The starting design was a nanobody directed at a DinB family protein, and it sat against a largely helical face of that target.

Target sequence: MKTIIRMMDHMYWANARLFAVLHATADVNYDIIKLMNHIAAAEQVWLTRLEGKSSAHITIWESNDIASLGARLQENERQYKRYINELTEAQLDDQIQYQSQNGTAFQSSIGEILMHVALHGQYHRGQINRALRESSDNPISVDYIMFSRIDS

Starting nanobody: QVQLQQSGGGLVQAGGSLRLSCAASGRTSRIFAIGWFRQAPGKEREFVGGILIFGLFTTYADSVRGRFTISRDDAKATVYLQMNSLKPEDTAVYYCATLDPRSEDLGPDGYTIWGQGTQVTVSS

A model of the two together, with the target as the first chain:
Amino acid sequence: MKTIIRMMDHMYWANARLFAVLHATADVNYDIIKLMNHIAAAEQVWLTRLEGKSSAHITIWESNDIASLGARLQENERQYKRYINELTEAQLDDQIQYQSQNGTAFQSSIGEILMHVALHGQYHRGQINRALRESSDNPISVDYIMFSRIDS
Amino acid sequence: QVQLQQSGGGLVQAGGSLRLSCAASGRTSRIFAIGWFRQAPGKEREFVGGILIFGLFTTYADSVRGRFTISRDDAKATVYLQMNSLKPEDTAVYYCATLDPRSEDLGPDGYTIWGQGTQVTVSS
């Protein structure tokens, strides 16, 4: 439980850090906004699955509106914190049934899904940092170890 | 440019409480975090705690964890430091400061814009 909570806390922090840079930037690269929206959408899809709801109606959307992205990330944080606050350690092994986009059925434990959401976000944050370098901006470090030194 | 105006503080008995305020104005989009620092006479300035302006993240130095709480009022662009269970060791000048979104140094040395300081005195 503690490790998963720390991985999720890193996710919230890393999203906030990248968003703060985008919010302070006059002309944001569209590919970076698209990647941030993908992170936010995946967080929402998986939370909907964790709650036992169909995620088939949730569409990946693109937005060039920074305010809309910020609100979505913050709402995901609130919802994940509420969900995790009601979990017990034993429930991490509970199985969640869901479908892929082509209708194939899968099941995964709550613990595996939470770990996936954190890692999936970090994977795409690497792509965001590559896109920053390609547009001659400095990468923004969101390494877990950096987070761990700030939140001690 | 960002400007920080502090208020609150004063003299309080040990075990008492105070609330400090830090109001931000100007180019507030240039704020990633607000940090609270304190400096006692003859000592180095130390980090007390901080809050991100986006999201729900707060952090605290071990010496104040559980006693101090940082909150924000986005409508007033103001951050608060609620100090409870005060001890004589908490006597210091308290500063708020900003961390720029693009700062590479997220530690105490990365804070660049400072409030004017507020005296807190805790008597035994």

Numbering runs sequentially along each chain, without an antibody scheme. The nanobody's Phe32, in CDR1, lay on target Arg17 and Ala20. From CDR2, Phe54 covered target Phe19, Ala20 and His23, Leu56 met Glu77 and Arg78, and Phe57 reached Phe147 and Asp151. CDR3 ran across the target's Trp13, Arg17 and Val21.

All structures and binding outcomes here were predicted in silico, not measured. Each step modified the reference, the best design up to that point.

## Step 1: Position 55

When Gly55His was introduced, predicted binding declined. This CDR2 glycine had only grazed target Gln74 and Glu77, whereas histidine lay against Tyr12, Ala16 and Glu77 and hydrogen-bonded to the last. Those added contacts did not explain the decline, though the ring may have been awkward to accommodate.

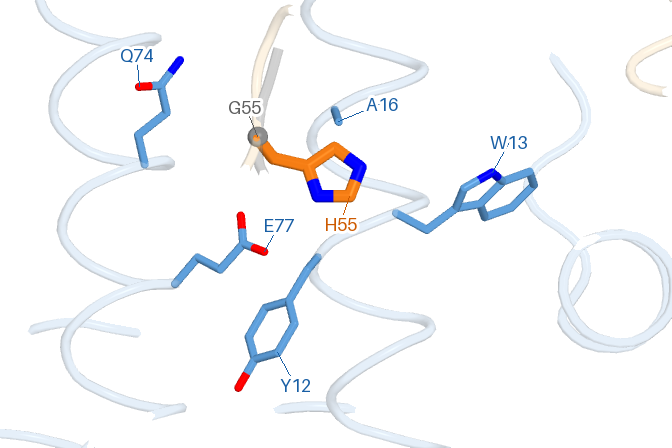
Gly55His near target Tyr12, Ala16 and Glu77, with the old side chain gray, the new one orange and target residues blue. Dashes in these pictures mark polar contacts in a single prediction; some don't hold up in repeat predictions, and the text doesn't count them.

## Step 2: Position 57

With Phe57Gln, the modelled binder gripped the target better, and it became the reference. The phenylalanine had rested on target Phe147 and Asp151; glutamine lay on Tyr12 and Trp13 instead. Target Gln74 also gained hydrogen bonds from the binder's Gly55 backbone and framework Arg72, plus packing from Leu56. The benefit may therefore have come from CDR2 settling differently.

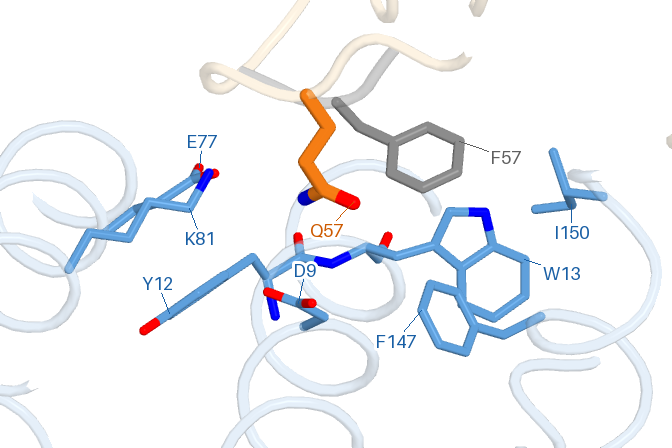
Phe57Gln among target Tyr12, Trp13 and Phe147.

## Step 3: Position 56

Introducing Leu56Pro gave much looser predicted binding. The leucine had nestled against target Gln74, Glu77 and Arg78, with a backbone hydrogen bond to Glu77. The variant could not be placed reliably. Proline lacks an amide hydrogen and restricts the backbone, so it plausibly disrupted that bond or the CDR2 turn.

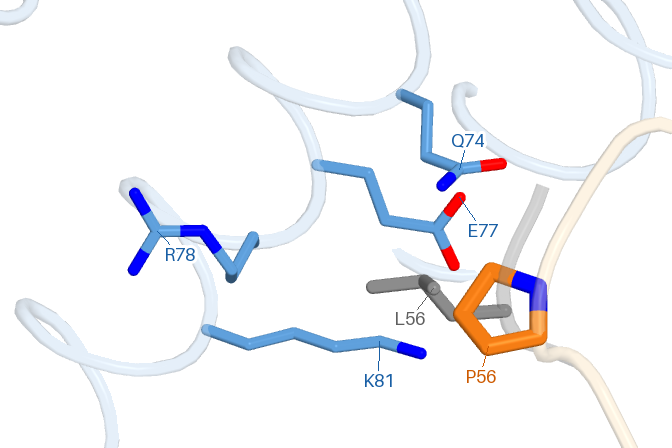
Leu56Pro, overlaid on the earlier pose, beside target Gln74, Glu77 and Arg78.

## Step 4: Position 32

After Phe32Leu, the binder was expected to bind more loosely. The ring had spanned target Ala16, Arg17 and Ala20, but leucine reached only Arg17. Backbone hydrogen bonds from the binder's Gly55 to target Gln74 and from Pro101 to target Arg17 also disappeared. A broad, flat side chain seemed to cover the small alanines better.

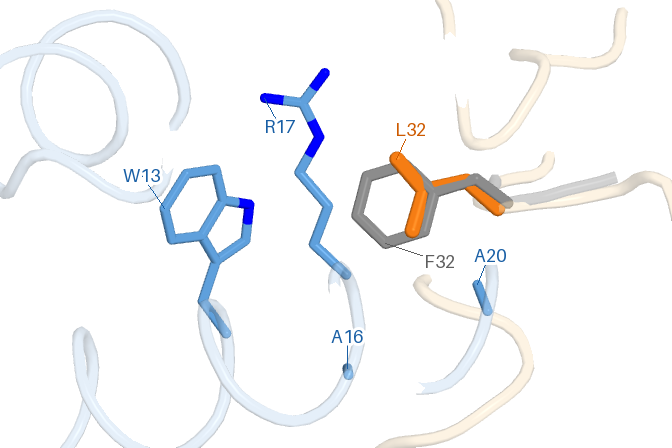
Phe32Leu against target Ala16, Arg17 and Ala20.

## Step 5: Positions 54, 57 and 103

The computed interface for Phe54Ala, Gln57Tyr and Ser103Ala was far poorer than the reference's. No dependable pose emerged to compare with Phe54 on target Phe19, Ala20 and His23, Gln57 on Tyr12 and Trp13, or Ser103's backbone bond to Arg17. Removing the Phe54 ring was a plausible cause, but was not tested alone.

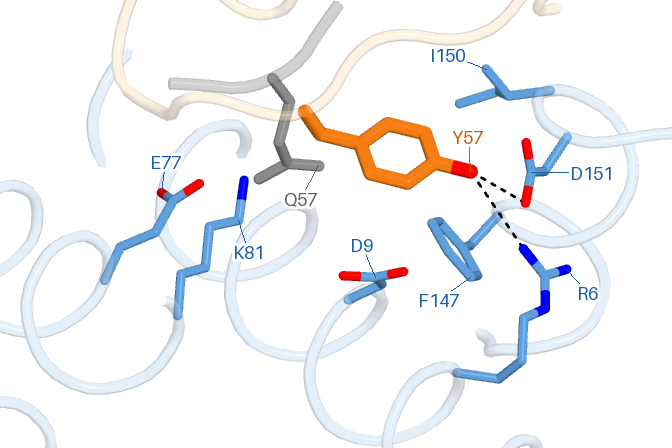
Gln57Tyr near target Asp9, Glu77 and Phe147.

## Step 6: Positions 56, 57 and 101

When Leu56Phe, Gln57Tyr and Pro101Val went in together, predicted binding fell. Phe56 kept its hold on target Glu77 but lost Gln74 and Arg78. Tyr57 traded target Tyr12 and Trp13 for Asp9 and Phe147, while Val101 stayed on Ala20 and Val21 without proline's backbone bond to Arg17. The binder's Phe54 also slid from target Ala20 and His23 toward Ala16, Gly70 and Gln74. Any of these shifts could have contributed.

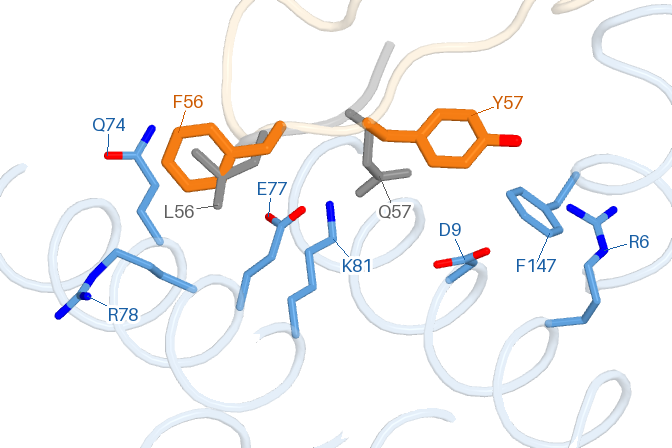
Gln57Tyr and Leu56Phe with target Asp9, Glu77, Arg78 and Phe147.

## Step 7: Positions 32, 55 and 102

With Phe32Lys, Gly55Lys and Arg102Ile, the modelled grip was far weaker, and the binder's placement was uncertain. Previously Phe32 had covered target Ala16, Arg17 and Ala20, Gly55 had bonded to Gln74, and Arg102 had leaned on Val21. A lysine facing target Arg17 may have been repelled, although the three effects could not be separated.

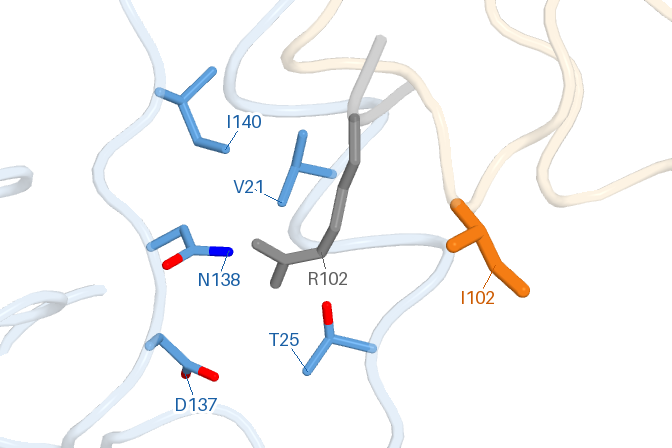
Arg102Ile, superimposed on the earlier pose, near target Val21, Asp137 and Ile140.

## Step 8: Positions 32, 54 and 106

Combining Phe32Leu, Phe54Ile and Leu106Ile loosened predicted binding sharply and left no trustworthy pose. Both rings flanking target Ala20 were gone, and the CDR3 side chain that had met target Trp13, Arg17 and Met146 now branched closer to its backbone. All three replacements were hydrophobic, suggesting that this surface needed the right shape as well.

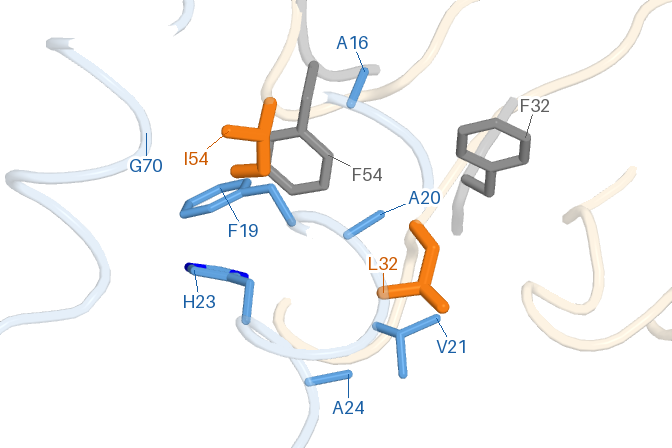
Phe54Ile and Phe32Leu around target Ala16, Phe19, Ala20 and His23.

## Step 9: Positions 55, 102 and 106

After Gly55Leu, Arg102Trp and Leu106Asp, the binder was expected to bind far more loosely, and its orientation was unresolved. Bulky groups had replaced the glycine by target Gln74 and the arginine on Val21. Aspartate also brought a charge where leucine had covered target Trp13 and Met146, perhaps at a considerable cost in desolvation.

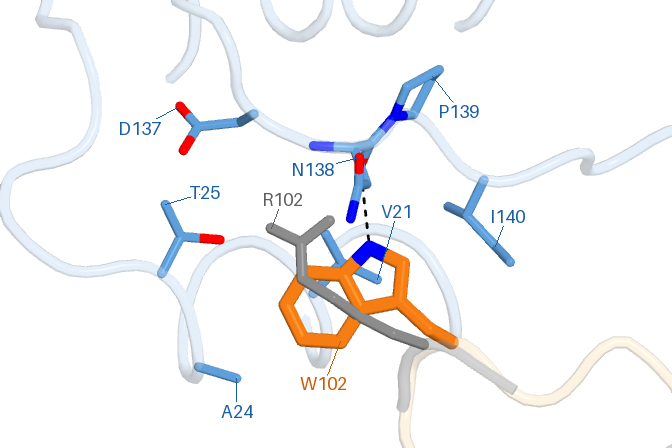
Arg102Trp beside target Val21, Thr25 and Asp137.

## Step 10: Position 29

For Ser29Leu, the computed interface was worse than the reference's. This CDR1 serine had just brushed target His23 and Ala24. Leucine packed against His23, but the distant bond between the binder's Gly55 and target Gln74 vanished, so the new contact may have nudged the whole binder.

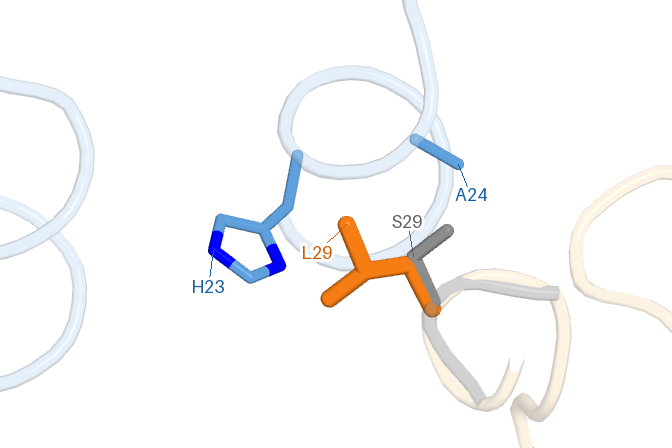
Ser29Leu next to target His23 and Ala24.

## Step 11: Positions 55, 57 and 106

When Gly55Ser, Gln57Tyr and Leu106Val were introduced, predicted binding improved, and all three passed into the new reference. Ser55 hydrogen-bonded to target Glu77 in place of glycine's bond to Gln74. Tyr57 left target Tyr12 and Trp13 for Asp9, Phe147 and Ile150, adding a backbone bond to Glu77. Val106 kept target Trp13 and Met146, exchanging Arg17 for Ile150.

The binder's Phe32, Phe47 and Phe54 also picked up target Trp13, Asp151 and Ala16, respectively, though Leu56 lost Gln74. A small hydroxyl-bearing side chain suited the carboxylate, and a ring suited the hydrophobic patch, but no single substitution could take the credit. Tyr57 had, after all, appeared in two weaker combinations.

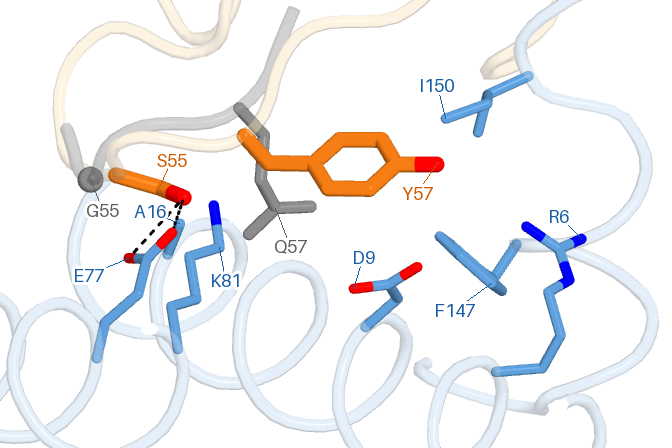
Gln57Tyr and Gly55Ser with target Asp9, Glu77, Phe147 and Ile150.

## Step 12: Positions 53, 54 and 57

With Ile53Gln, Phe54Trp and Tyr57Glu, the modelled binder held on far less well and found no convincing pose. Ile53 had scarcely reached target Gln74, but the other two had been well engaged. Tryptophan may have overfilled the site around target Ala16 and Ala20, and glutamate may have been repelled by Asp9 and Glu77.

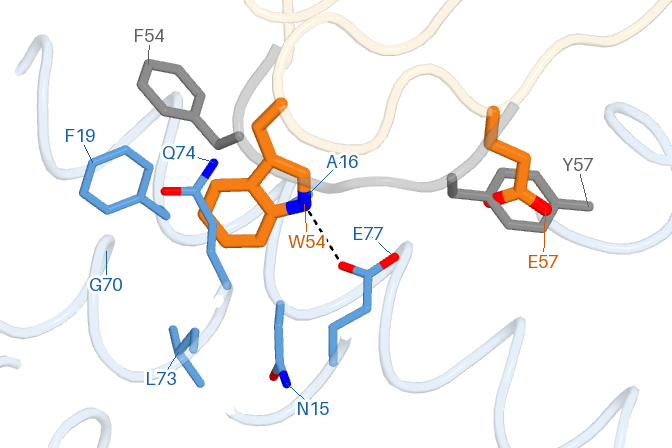
Phe54Trp and Tyr57Glu near target Ala16, Phe19, Gln74 and Glu77.

## Step 13: Positions 54, 57 and 107

Introducing Phe54His, Tyr57His and Gly107Arg gave much weaker predicted binding, with no reliable structure to inspect. Smaller, more polar rings replaced those on target Phe19 and Phe147, possibly weakening both contacts. Arginine also added bulk and positive charge where glycine had skimmed target Arg149 and Ile150.

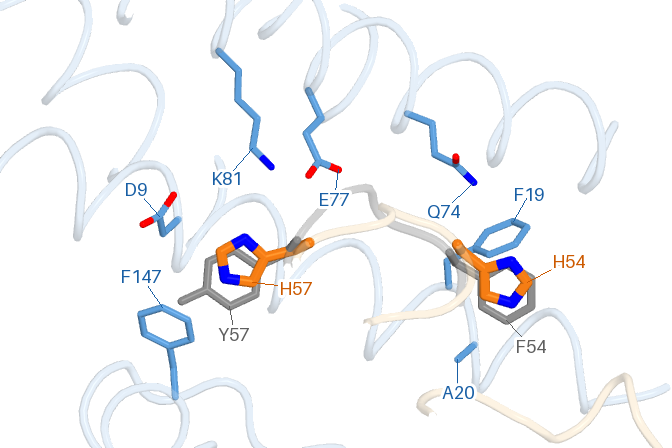
Tyr57His and Phe54His, laid onto the earlier pose, with target Asp9, Phe19, Ala20 and Phe147.

## Step 14: Position 102

After Arg102Phe, the binder was expected to bind about as before, and the reference stood. Arginine had lain on target Val21 and Ile140 and formed a salt bridge with Asp137. Phenylalanine covered Val21 and Ala24, while the binder's Pro101 lost its bond to target Arg17. Nonpolar packing apparently compensated, making the salt bridge look dispensable.

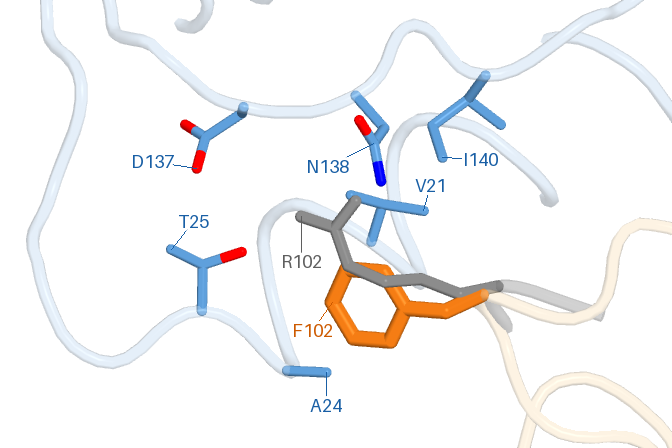
Arg102Phe among target Val21, Ala24, Asp137 and Ile140.

## Step 15: Position 29

The computed interface for Ser29Asn roughly matched the reference's, so serine stayed. Asparagine rested on target Ala24, where serine had made only glancing contact with Ala20, His23 and Ala24. This rim position seemed to tolerate a small polar group without rewarding extra contact.

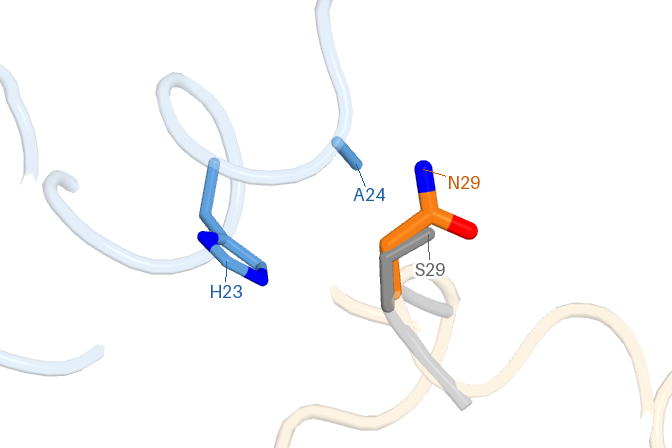
Ser29Asn beside target His23 and Ala24.

## Step 16: Positions 32, 52 and 104

When Phe32Tyr, Leu52Met and Glu104Asp were introduced, predicted binding dropped steeply. Tyr32 retained target Arg17 and Ala20 but lost Trp13 and Ala16. Met52 added Ala16 to leucine's contact with target Trp13, and Asp104 formed a salt bridge with Arg17, whereas glutamate had hardly touched Met146. Meanwhile the binder's Phe54, Tyr57 and Val106 lost target Ala16, Ile150 and Trp13, respectively. Disturbed central packing probably outweighed the new ion pair.

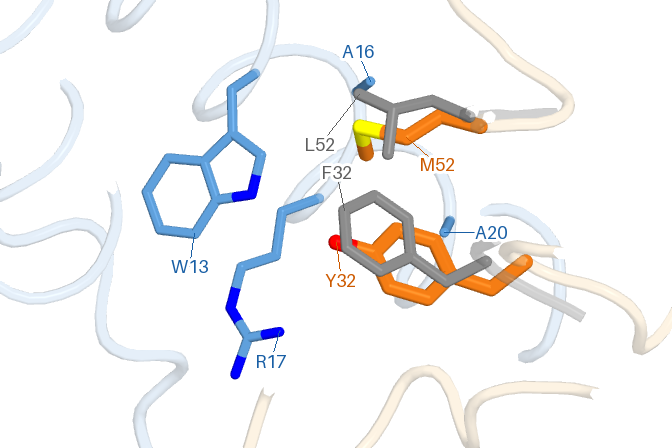
Phe32Tyr and Leu52Met against target Trp13, Ala16, Arg17 and Ala20.

## Step 17: Positions 28, 55 and 110

With Thr28Ile, Ser55Gly and Gly110Ser, the modelled grip weakened. Positions 28 and 110 made no lasting target contact before or after, while glycine gave up serine's bond to target Glu77. The binder's Phe54 lost target Ala16 and Arg72 lost its bond to Gln74, although Leu56 regained Gln74 and Asp105 paired with Arg149. This suggested a role for Ser55 without isolating it.

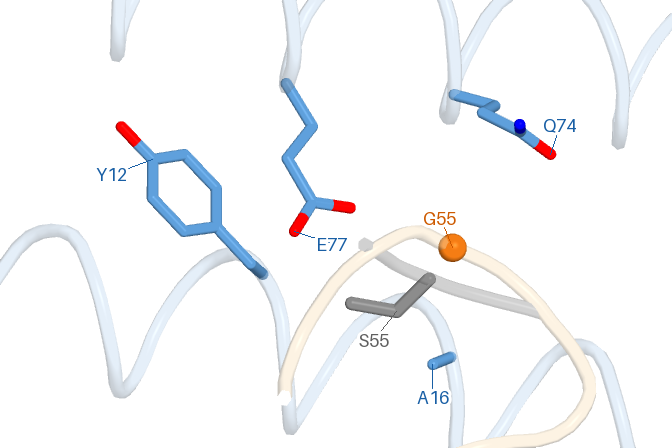
Ser55Gly near target Gln74 and Glu77.

## What the predictions favored

The best design came from step 11 and differed from the start by Gly55Ser, Phe57Tyr and Leu106Val. It was predicted to bind far better than the starting nanobody, through a confidently modelled interface.

Final nanobody: QVQLQQSGGGLVQAGGSLRLSCAASGRTSRIFAIGWFRQAPGKEREFVGGILIFSLYTTYADSVRGRFTISRDDAKATVYLQMNSLKPEDTAVYYCATLDPRSEDVGPDGYTIWGQGTQVTVSS

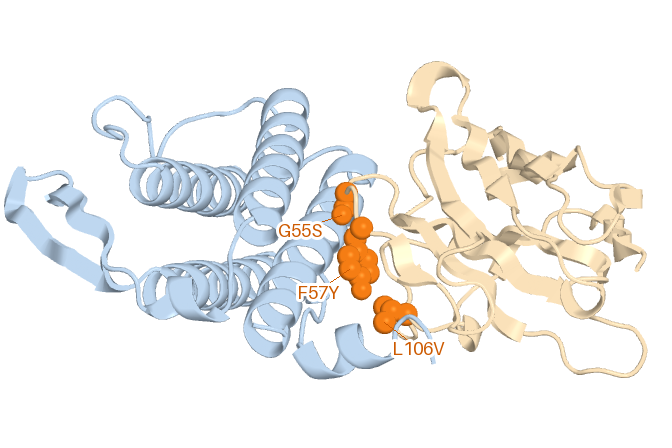
The final complex, with the target pale blue, the binder pale orange and side chains differing from the start as orange spheres.

The predictions favored phenylalanines at binder positions 32 and 54, covering the target helix from Trp13 to His23. They also favored a small hydrogen-bonding residue at 55 and leucine at 56, both engaging target Glu77. Tyrosine at 57 and valine at 106, as part of a set with Ser55, covered target Met146, Phe147 and Ile150. In CDR3, Pro101 and Ser103 held target Arg17 through their backbones, while position 102 accepted either arginine or phenylalanine over Val21.

The changes to avoid were proline at 56, leucine at 29 or 32, and histidine at 55. Replacing Phe54, or placing charges at 32, 57 or 106, also looked unfavorable, though only tested in combinations. Extra contacts or salt bridges did not improve predicted binding where the central packing was disturbed.